The surface of Ordospora frataxin covered by this nanobody is mostly helical, bordered by a strand and loops, and mixes charged side chains with aliphatic ones. Every effect on binding described here, like every structure, is computed rather than measured.

The target sequence is: MKQETEGMVSKVLYHKLANNALEALSERLDDEFIDAEQDYKDGNLQVKIQDIGEYVFNKQPYTMQIWASSPVTGPRKFDINRDGWTDSRSGVSLQSYIDRELEQIKMKQKRTSNGQ

The starting nanobody (VHH) is: QVQLQESGGGLVAAGGSLRLSCAASGNFRSIRTMGWYRQAPGKERELVASIRSGGKTNYADSVKGRFTISRDNAKNTVYLAMASLKPEDTAVYYCAAGDNLFPPFGGLLDEDYAYWGQGTQVTVSS

Co-folded model of the target and the binder:
Amino acid sequence: MKQETEGMVSKVLYHKLANNALEALSERLDDEFIDAEQDYKDGNLQVKIQDIGEYVFNKQPYTMQIWASSPVTGPRKFDINRDGWTDSRSGVSLQSYIDRELEQIKMKQKRTSNGQ
Amino acid sequence: QVQLQESGGGLVAAGGSLRLSCAASGNFRSIRTMGWYRQAPGKERELVASIRSGGKTNYADSVKGRFTISRDNAKNTVYLAMASLKPEDTAVYYCAAGDNLFPPFGGLLDEDYAYWGQGTQVTVSS
Repeated sequence: MKQETEGMVSKVLYHKLANNALEALSERLDDEFIDAEQDYKDGNLQVKIQDIGEYVFNKQPYTMQIWASSPVTGPRKFDINRDGWTDSRSGVSLQSYIDRELEQIKMKQKRTSNGQ
Repeated sequence: QVQLQESGGGLVAAGGSLRLSCAASGNFRSIRTMGWYRQAPGKERELVASIRSGGKTNYADSVKGRFTISRDNAKNTVYLAMASLKPEDTAVYYCAAGDNLFPPFGGLLDEDYAYWGQGTQVTVSS
């Protein structure tokens, strides 16, 4: 196994970065979906979005990852490295992932526009 | 584009207090994280404190209990209240802002922030 990414992130740093990411996800989803139900506990963030389903984001300290379960696109695993949180297989950033997920949900839920 | 303007720096005696302000202006969609970094002579720039739009904060261990970051989201302005100042707090303090929800380094490294102020000098005399 390659170890160049593991050599750059310690377990202590992993926990700080992962906690920060889950908190940012919680805030972003709360801003985007006022009616969504959230439960964030012990490194596990659950977000239930009406008529869409449930997102789960959790820490995986053994692999130093964040695992995501999307009701729209299915599961993803994100590694932390010098490029940030990136999908283990595709390399897509967590930022790009969540932006695209939110766009898909918003298109399904709302078509109201006042100048799009 | 986005401009950050710090104010409130200066010279203060050890044990004293200062409050820094930083206002963001310009053409931006959303500022998700704002923070303060500092750079002492001969040292690398380091995180002091950060705050997300939802109010969650992060502090360097060296300033916990002495510094308080706060934010006015309507004005895109961040404040750093510094108390019990020590000579080792002497540095140029930089305001930083990012629009990335998941900064690659959690707001711990300067690569996580897209926008930076010019800096304001804080000098703590012994």

Residues are numbered sequentially along each chain, not by an antibody scheme. Each mutant is made from, and compared with, the current lead, the best design so far. Initially this is the starting nanobody, which cannot be placed reliably on the target.

The predicted effect of S53→G/N100→Y on binding is detrimental. The edits remove a hydroxyl from CDR2 and add an aromatic ring to CDR3. Neither sequence has a dependable pose, so no contact explains the loss.

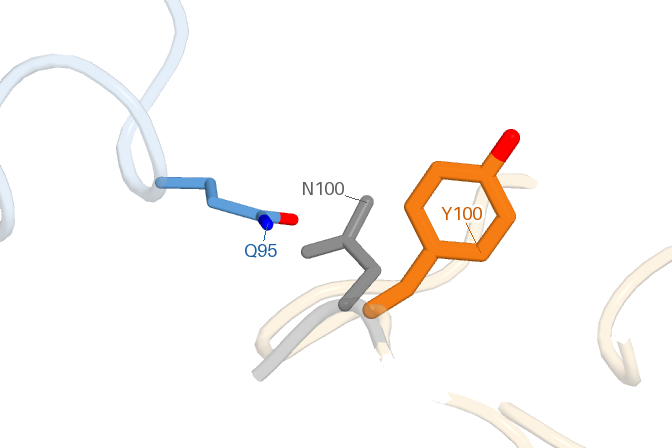
N100→Y beside target Q95, with the old side chain gray, the new one orange and target residues blue, as in all close-ups. The close-ups each come from a single predicted structure, whose polar contacts are dashed; the text follows the consensus of the predictions, so the two can differ.

The sequence containing G54→L/L101→T is predicted to bind the target more loosely. CDR2 trades a flexible glycine for a bulky side chain, while CDR3 trades a leucine for a smaller, more polar one. The placement remains uncertain, and the mutant is dropped.

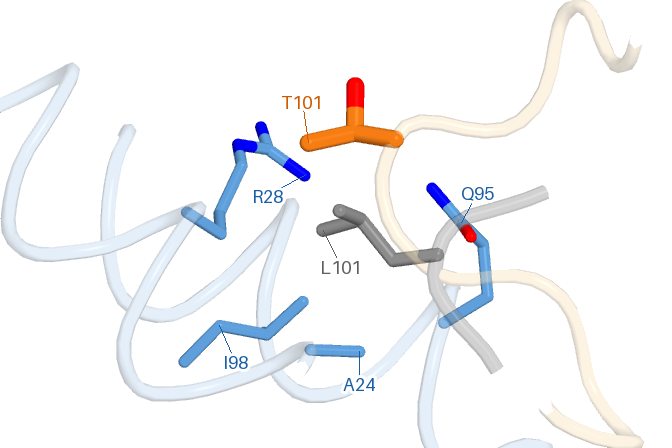
L101→T with target A24, R28, Q95 and I98.

Modelled binding after R32→Y/F105→Y is about the same. Removing a positive charge from CDR1 and adding a hydroxyl to a CDR3 ring leaves the pose unresolved, and neither edit is kept.

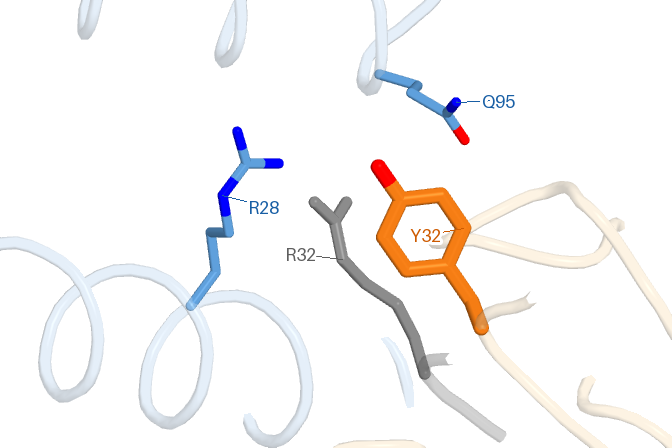
R32→Y with target R28 and Q95.

The computed effect of R52→S/F102→Y is detrimental. CDR2 loses a long cationic side chain and a CDR3 ring becomes more polar, but without a settled pose neither change can be tied to a contact. The starting nobody-else-improved sequence stays.

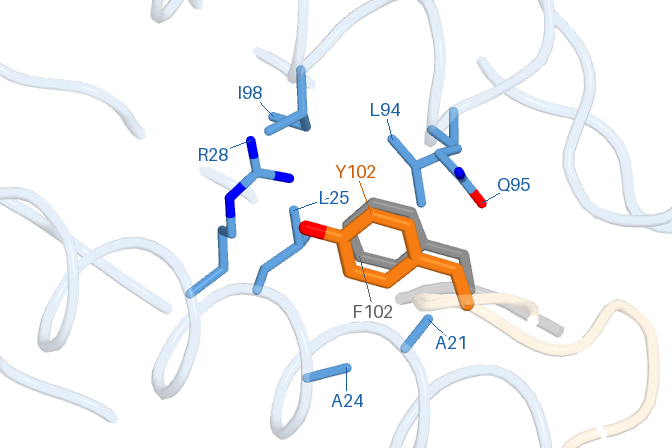
F102→Y among target A24, L25, L94, Q95 and I98.

The sequence containing P104→I/G106→S is expected to bind more loosely and is set aside. Proline restricts the backbone and glycine permits unusual turns, so replacing both may reshape CDR3, although there is no trustworthy pose to confirm this.

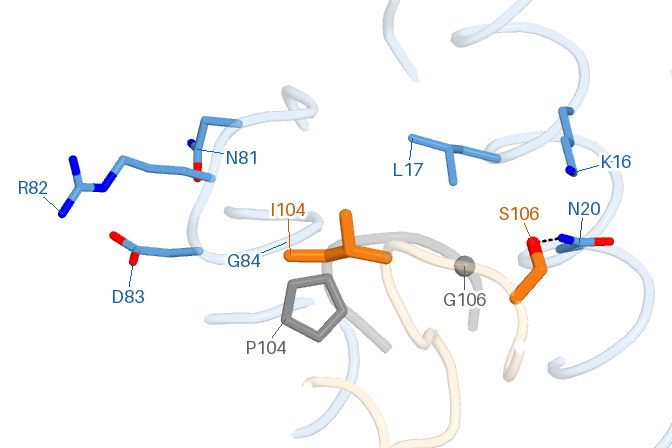
P104→I/G106→S with target K16, L17, N20 and N81 to G84.

Predicted binding after K56→Y/F105→Y/L108→Y is much stronger, and this mutant becomes the current lead. The nanobody now takes a defined position. In CDR2, Y56 lies against target E23, E27 and Y40 and hydrogen-bonds to target S26. In CDR3, Y108 rests on target K16, while Y105 only grazes target L17. Tyrosine offers both a broad ring and a polar tip, which plausibly suits this exposed helical surface. Y56 has the richest contacts of the three, but the gain belongs to the edits jointly.

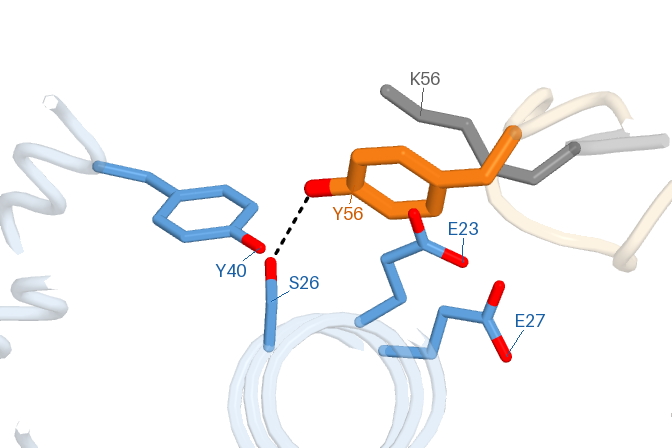
K56→Y with target E23, S26, E27 and Y40.

The predicted effect of R32→N/Y56→K is strongly detrimental. In the current lead, binder R32 forms a salt bridge with target D31, although it also sits near the like charge of target R28. The mutant gives up both that arginine and the Y56 ring, and its pose becomes uncertain. Lysine might seem a good partner for the nearby glutamates, but the result suggests that packing matters more at position 56, with the caveat that two residues change.

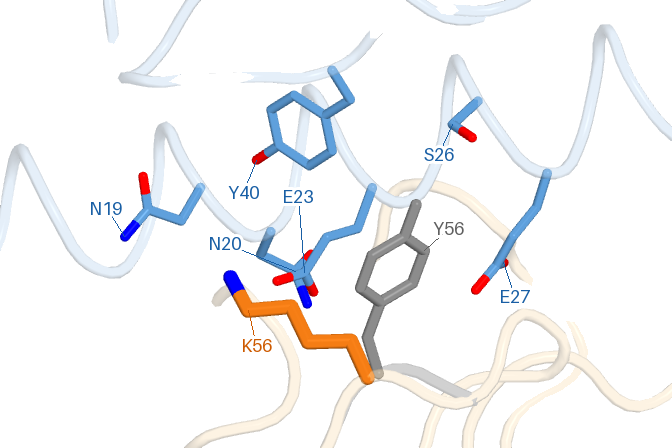
Y56→K laid onto the earlier pose, near target E23, S26, E27 and Y40.

The sequence containing Y56→P/Y108→T/E111→Y is computed to bind far more loosely. Binder E111 has no consistent partner in the current lead, whereas Y56 and Y108 both lie against the target helix. Proline and threonine probably cannot cover the same surface as those rings, and the mutant cannot be placed with confidence.

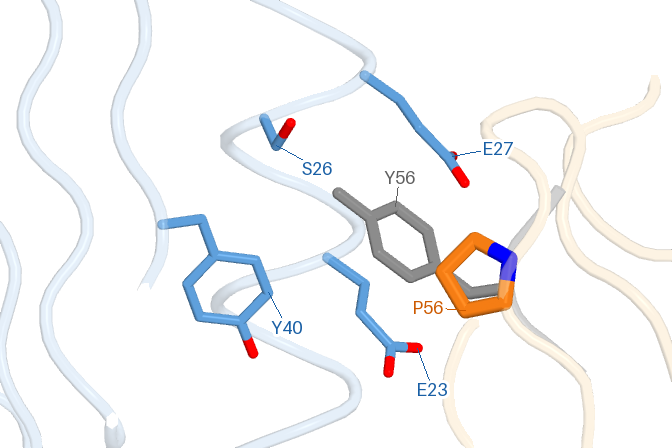
Y56→P laid onto the earlier pose, with target E23, S26, E27 and Y40.

Binding after S53→R/Y105→R/G106→Y is predicted to be much weaker. Before the edits, binder S53 hydrogen-bonds to target E27, Y105 brushes target L17, and the G106 backbone hydrogen-bonds to target N20. Afterwards no reliable pose remains. A ring at position 106 may obstruct the close approach of the backbone, though either arginine could also contribute.

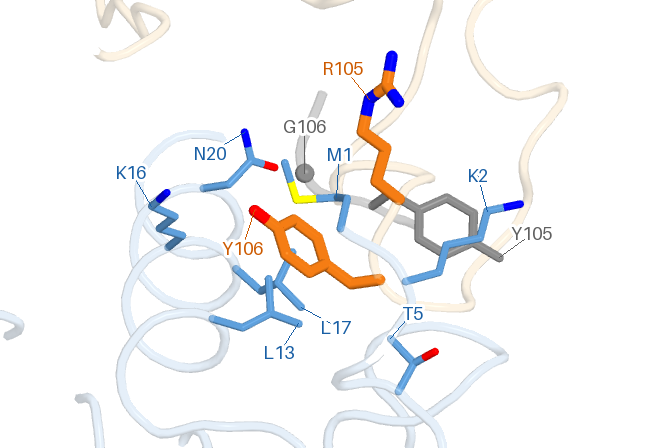
Y105→R/G106→Y laid onto the earlier pose, near target K2, T5, K16, L17 and N20.

The modelled effect of S53→M/G54→A on binding is favorable, and both CDR2 edits pass into the current lead. M53 gives up the serine's hydrogen bond to target E27 and touches that residue only lightly. A54 keeps the backbone hydrogen bond that glycine makes to E27 and adds packing against it, while binder Y56 loses its own contact with E27. The new methyl group may improve the fit around this glutamate, but its contribution is not separated from that of M53.

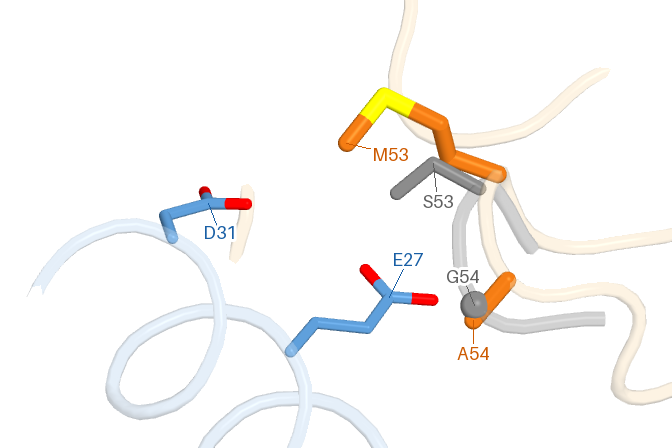
S53→M/G54→A with target E27 and D31.

The sequence containing F102→L/P103→D/P104→K is predicted to bind far more loosely. In the current lead, binder F102 nestles among target A24, L25, L94, Q95 and I98, a largely hydrophobic patch between helices. L102 merely skims A24 and Q95, and D103 loses the proline's slight contact with target N20. The pose shifts: K104 lies against target R82 and hydrogen-bonds to its backbone, and Y105 gains contacts with target L17, I80 and N81. Meanwhile, binder R52 and L101 come away from target A24, and L101 also leaves target R28. The new contacts apparently cannot compensate for the lost central packing.

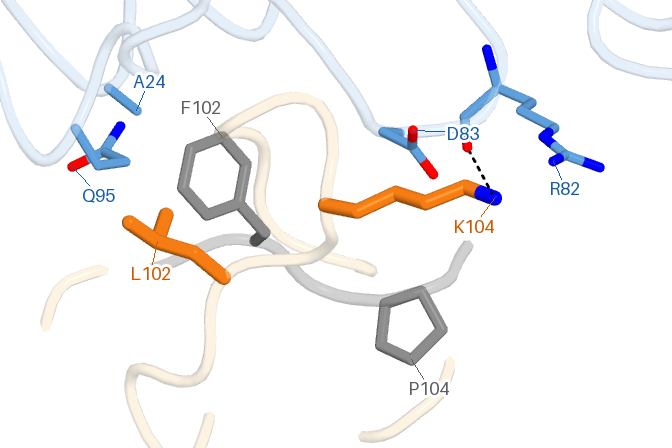
F102→L/P104→K with target A24, R82, D83 and Q95, the old binder laid onto the new pose.

Computed binding after R52→K/M53→F/Y105→K is much weaker, and the pose is no longer defined. Binder M53 and Y105 make only glancing contacts in the current lead, but R52 stretches across target E23, A24 and E27 and forms a salt bridge with E27. Lysine keeps the charge without the flat guanidinium group, which may account for part of the loss.

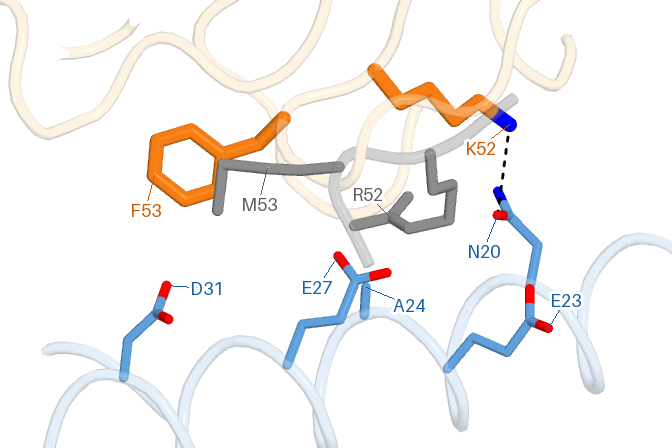
R52→K/M53→F with target N20, E23, A24, E27 and D31.

The predicted effect of Y56→L/N100→S/G106→D is strongly detrimental, leaving no dependable placement. Binder N100 has only a marginal contact with target Q95 to lose. More plausibly, leucine fails to reproduce the ring's packing against target E23 and Y40, or aspartate disturbs the backbone hydrogen bond to target N20.

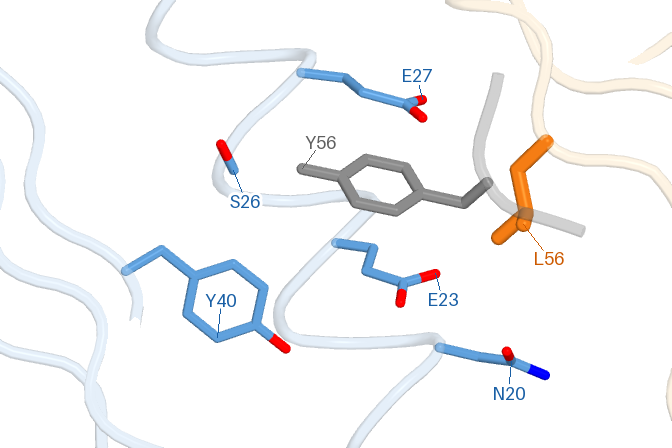
Y56→L with target N20, E23, S26, E27 and Y40.

The sequence containing Y56→R/Y105→K is expected to bind far more loosely. Flexible cations replace one ring seated on target E23 and Y40 and another just reaching target L17, and the pose becomes unresolved. Positive charge again seems a poor substitute for tyrosine, despite the acidic surroundings of position 56.

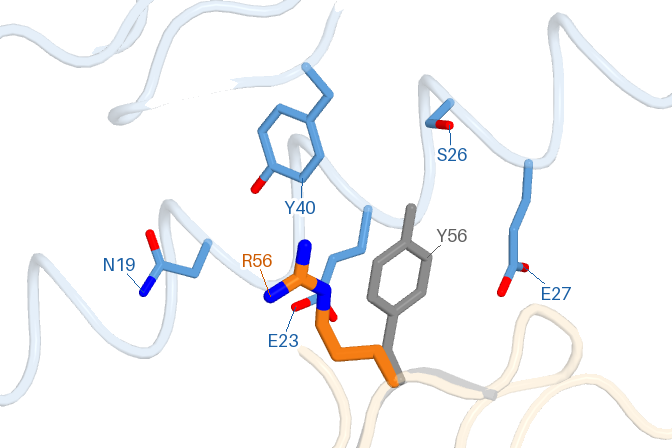
Y56→R laid onto the earlier pose, near target E23, S26, E27 and Y40.

Modelled binding after L101→M/G106→I is much weaker. Binder L101 lies against target A24 and R28 in the current lead, and G106 bonds to target N20, whereas the mutant has no secure pose. Methionine preserves hydrophobic character, so the branched isoleucine in place of glycine is the likelier cause, although this remains an inference.

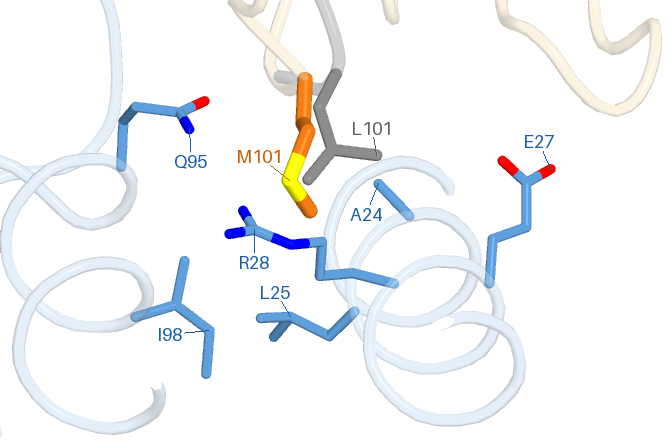
L101→M with target A24, L25, E27, R28, Q95 and I98.

The predicted effect of G98→N/P104→Q is favorable, and both CDR3 edits are kept. Binder position 98 has no persistent target contact before or after, while Q104, unlike the proline, lightly touches target L17 and R82. Elsewhere, binder L101 gains packing against target E27, and Y105 against target K2. The edited residues' own contacts explain little, so the benefit may come from a resettling of the loop.

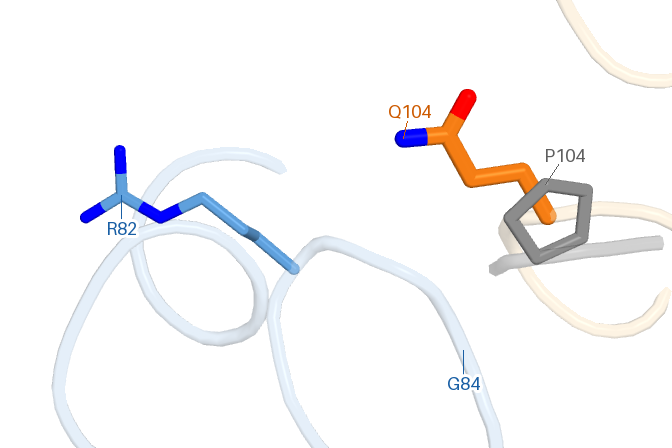
P104→Q with target R82 and G84.

The best design overall carries S53→M/G54→A/K56→Y/G98→N/P104→Q/F105→Y/L108→Y. It is predicted to bind far better than the starting nobody, through an interface modelled with moderate confidence.

Its sequence is: QVQLQESGGGLVAAGGSLRLSCAASGNFRSIRTMGWYRQAPGKERELVASIRMAGYTNYADSVKGRFTISRDNAKNTVYLAMASLKPEDTAVYYCAANDNLFPQYGGYLDEDYAYWGQGTQVTVSS

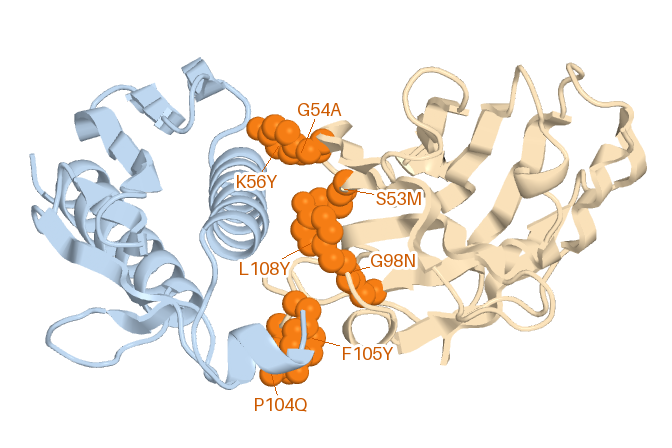
The final complex, with frataxin pale blue, the nanobody pale orange and side chains that differ from the start as orange spheres.

On this target, the predictions favor a binder that engages both an acidic stretch of helix and the hydrophobic patch beside it. Around target E27, they favor arginines at binder positions 32 and 52 for salt bridges, with R32 also reaching target D31, and backbone hydrogen bonds from M53 and A54. Position 56 is best served by tyrosine, which covers target E23, S26 and Y40. In CDR3, the preferred residues are a leucine at 101 across target A24, E27 and R28, a phenylalanine at 102 in the hydrophobic patch, and a glycine at 106 beside target N20. At the rim, binder Y105, Y108 and L109 together cover target M1, K2, T5 and K16, and binder E111 pairs with target K2.

The predictions disfavor mutants that replace Y56 with a cation, leucine or proline, give position 106 a side chain, or alter R52, L101 or F102. Because every mutant combines several edits, these preferences rest on recurring patterns and modelled contacts rather than on isolated substitutions.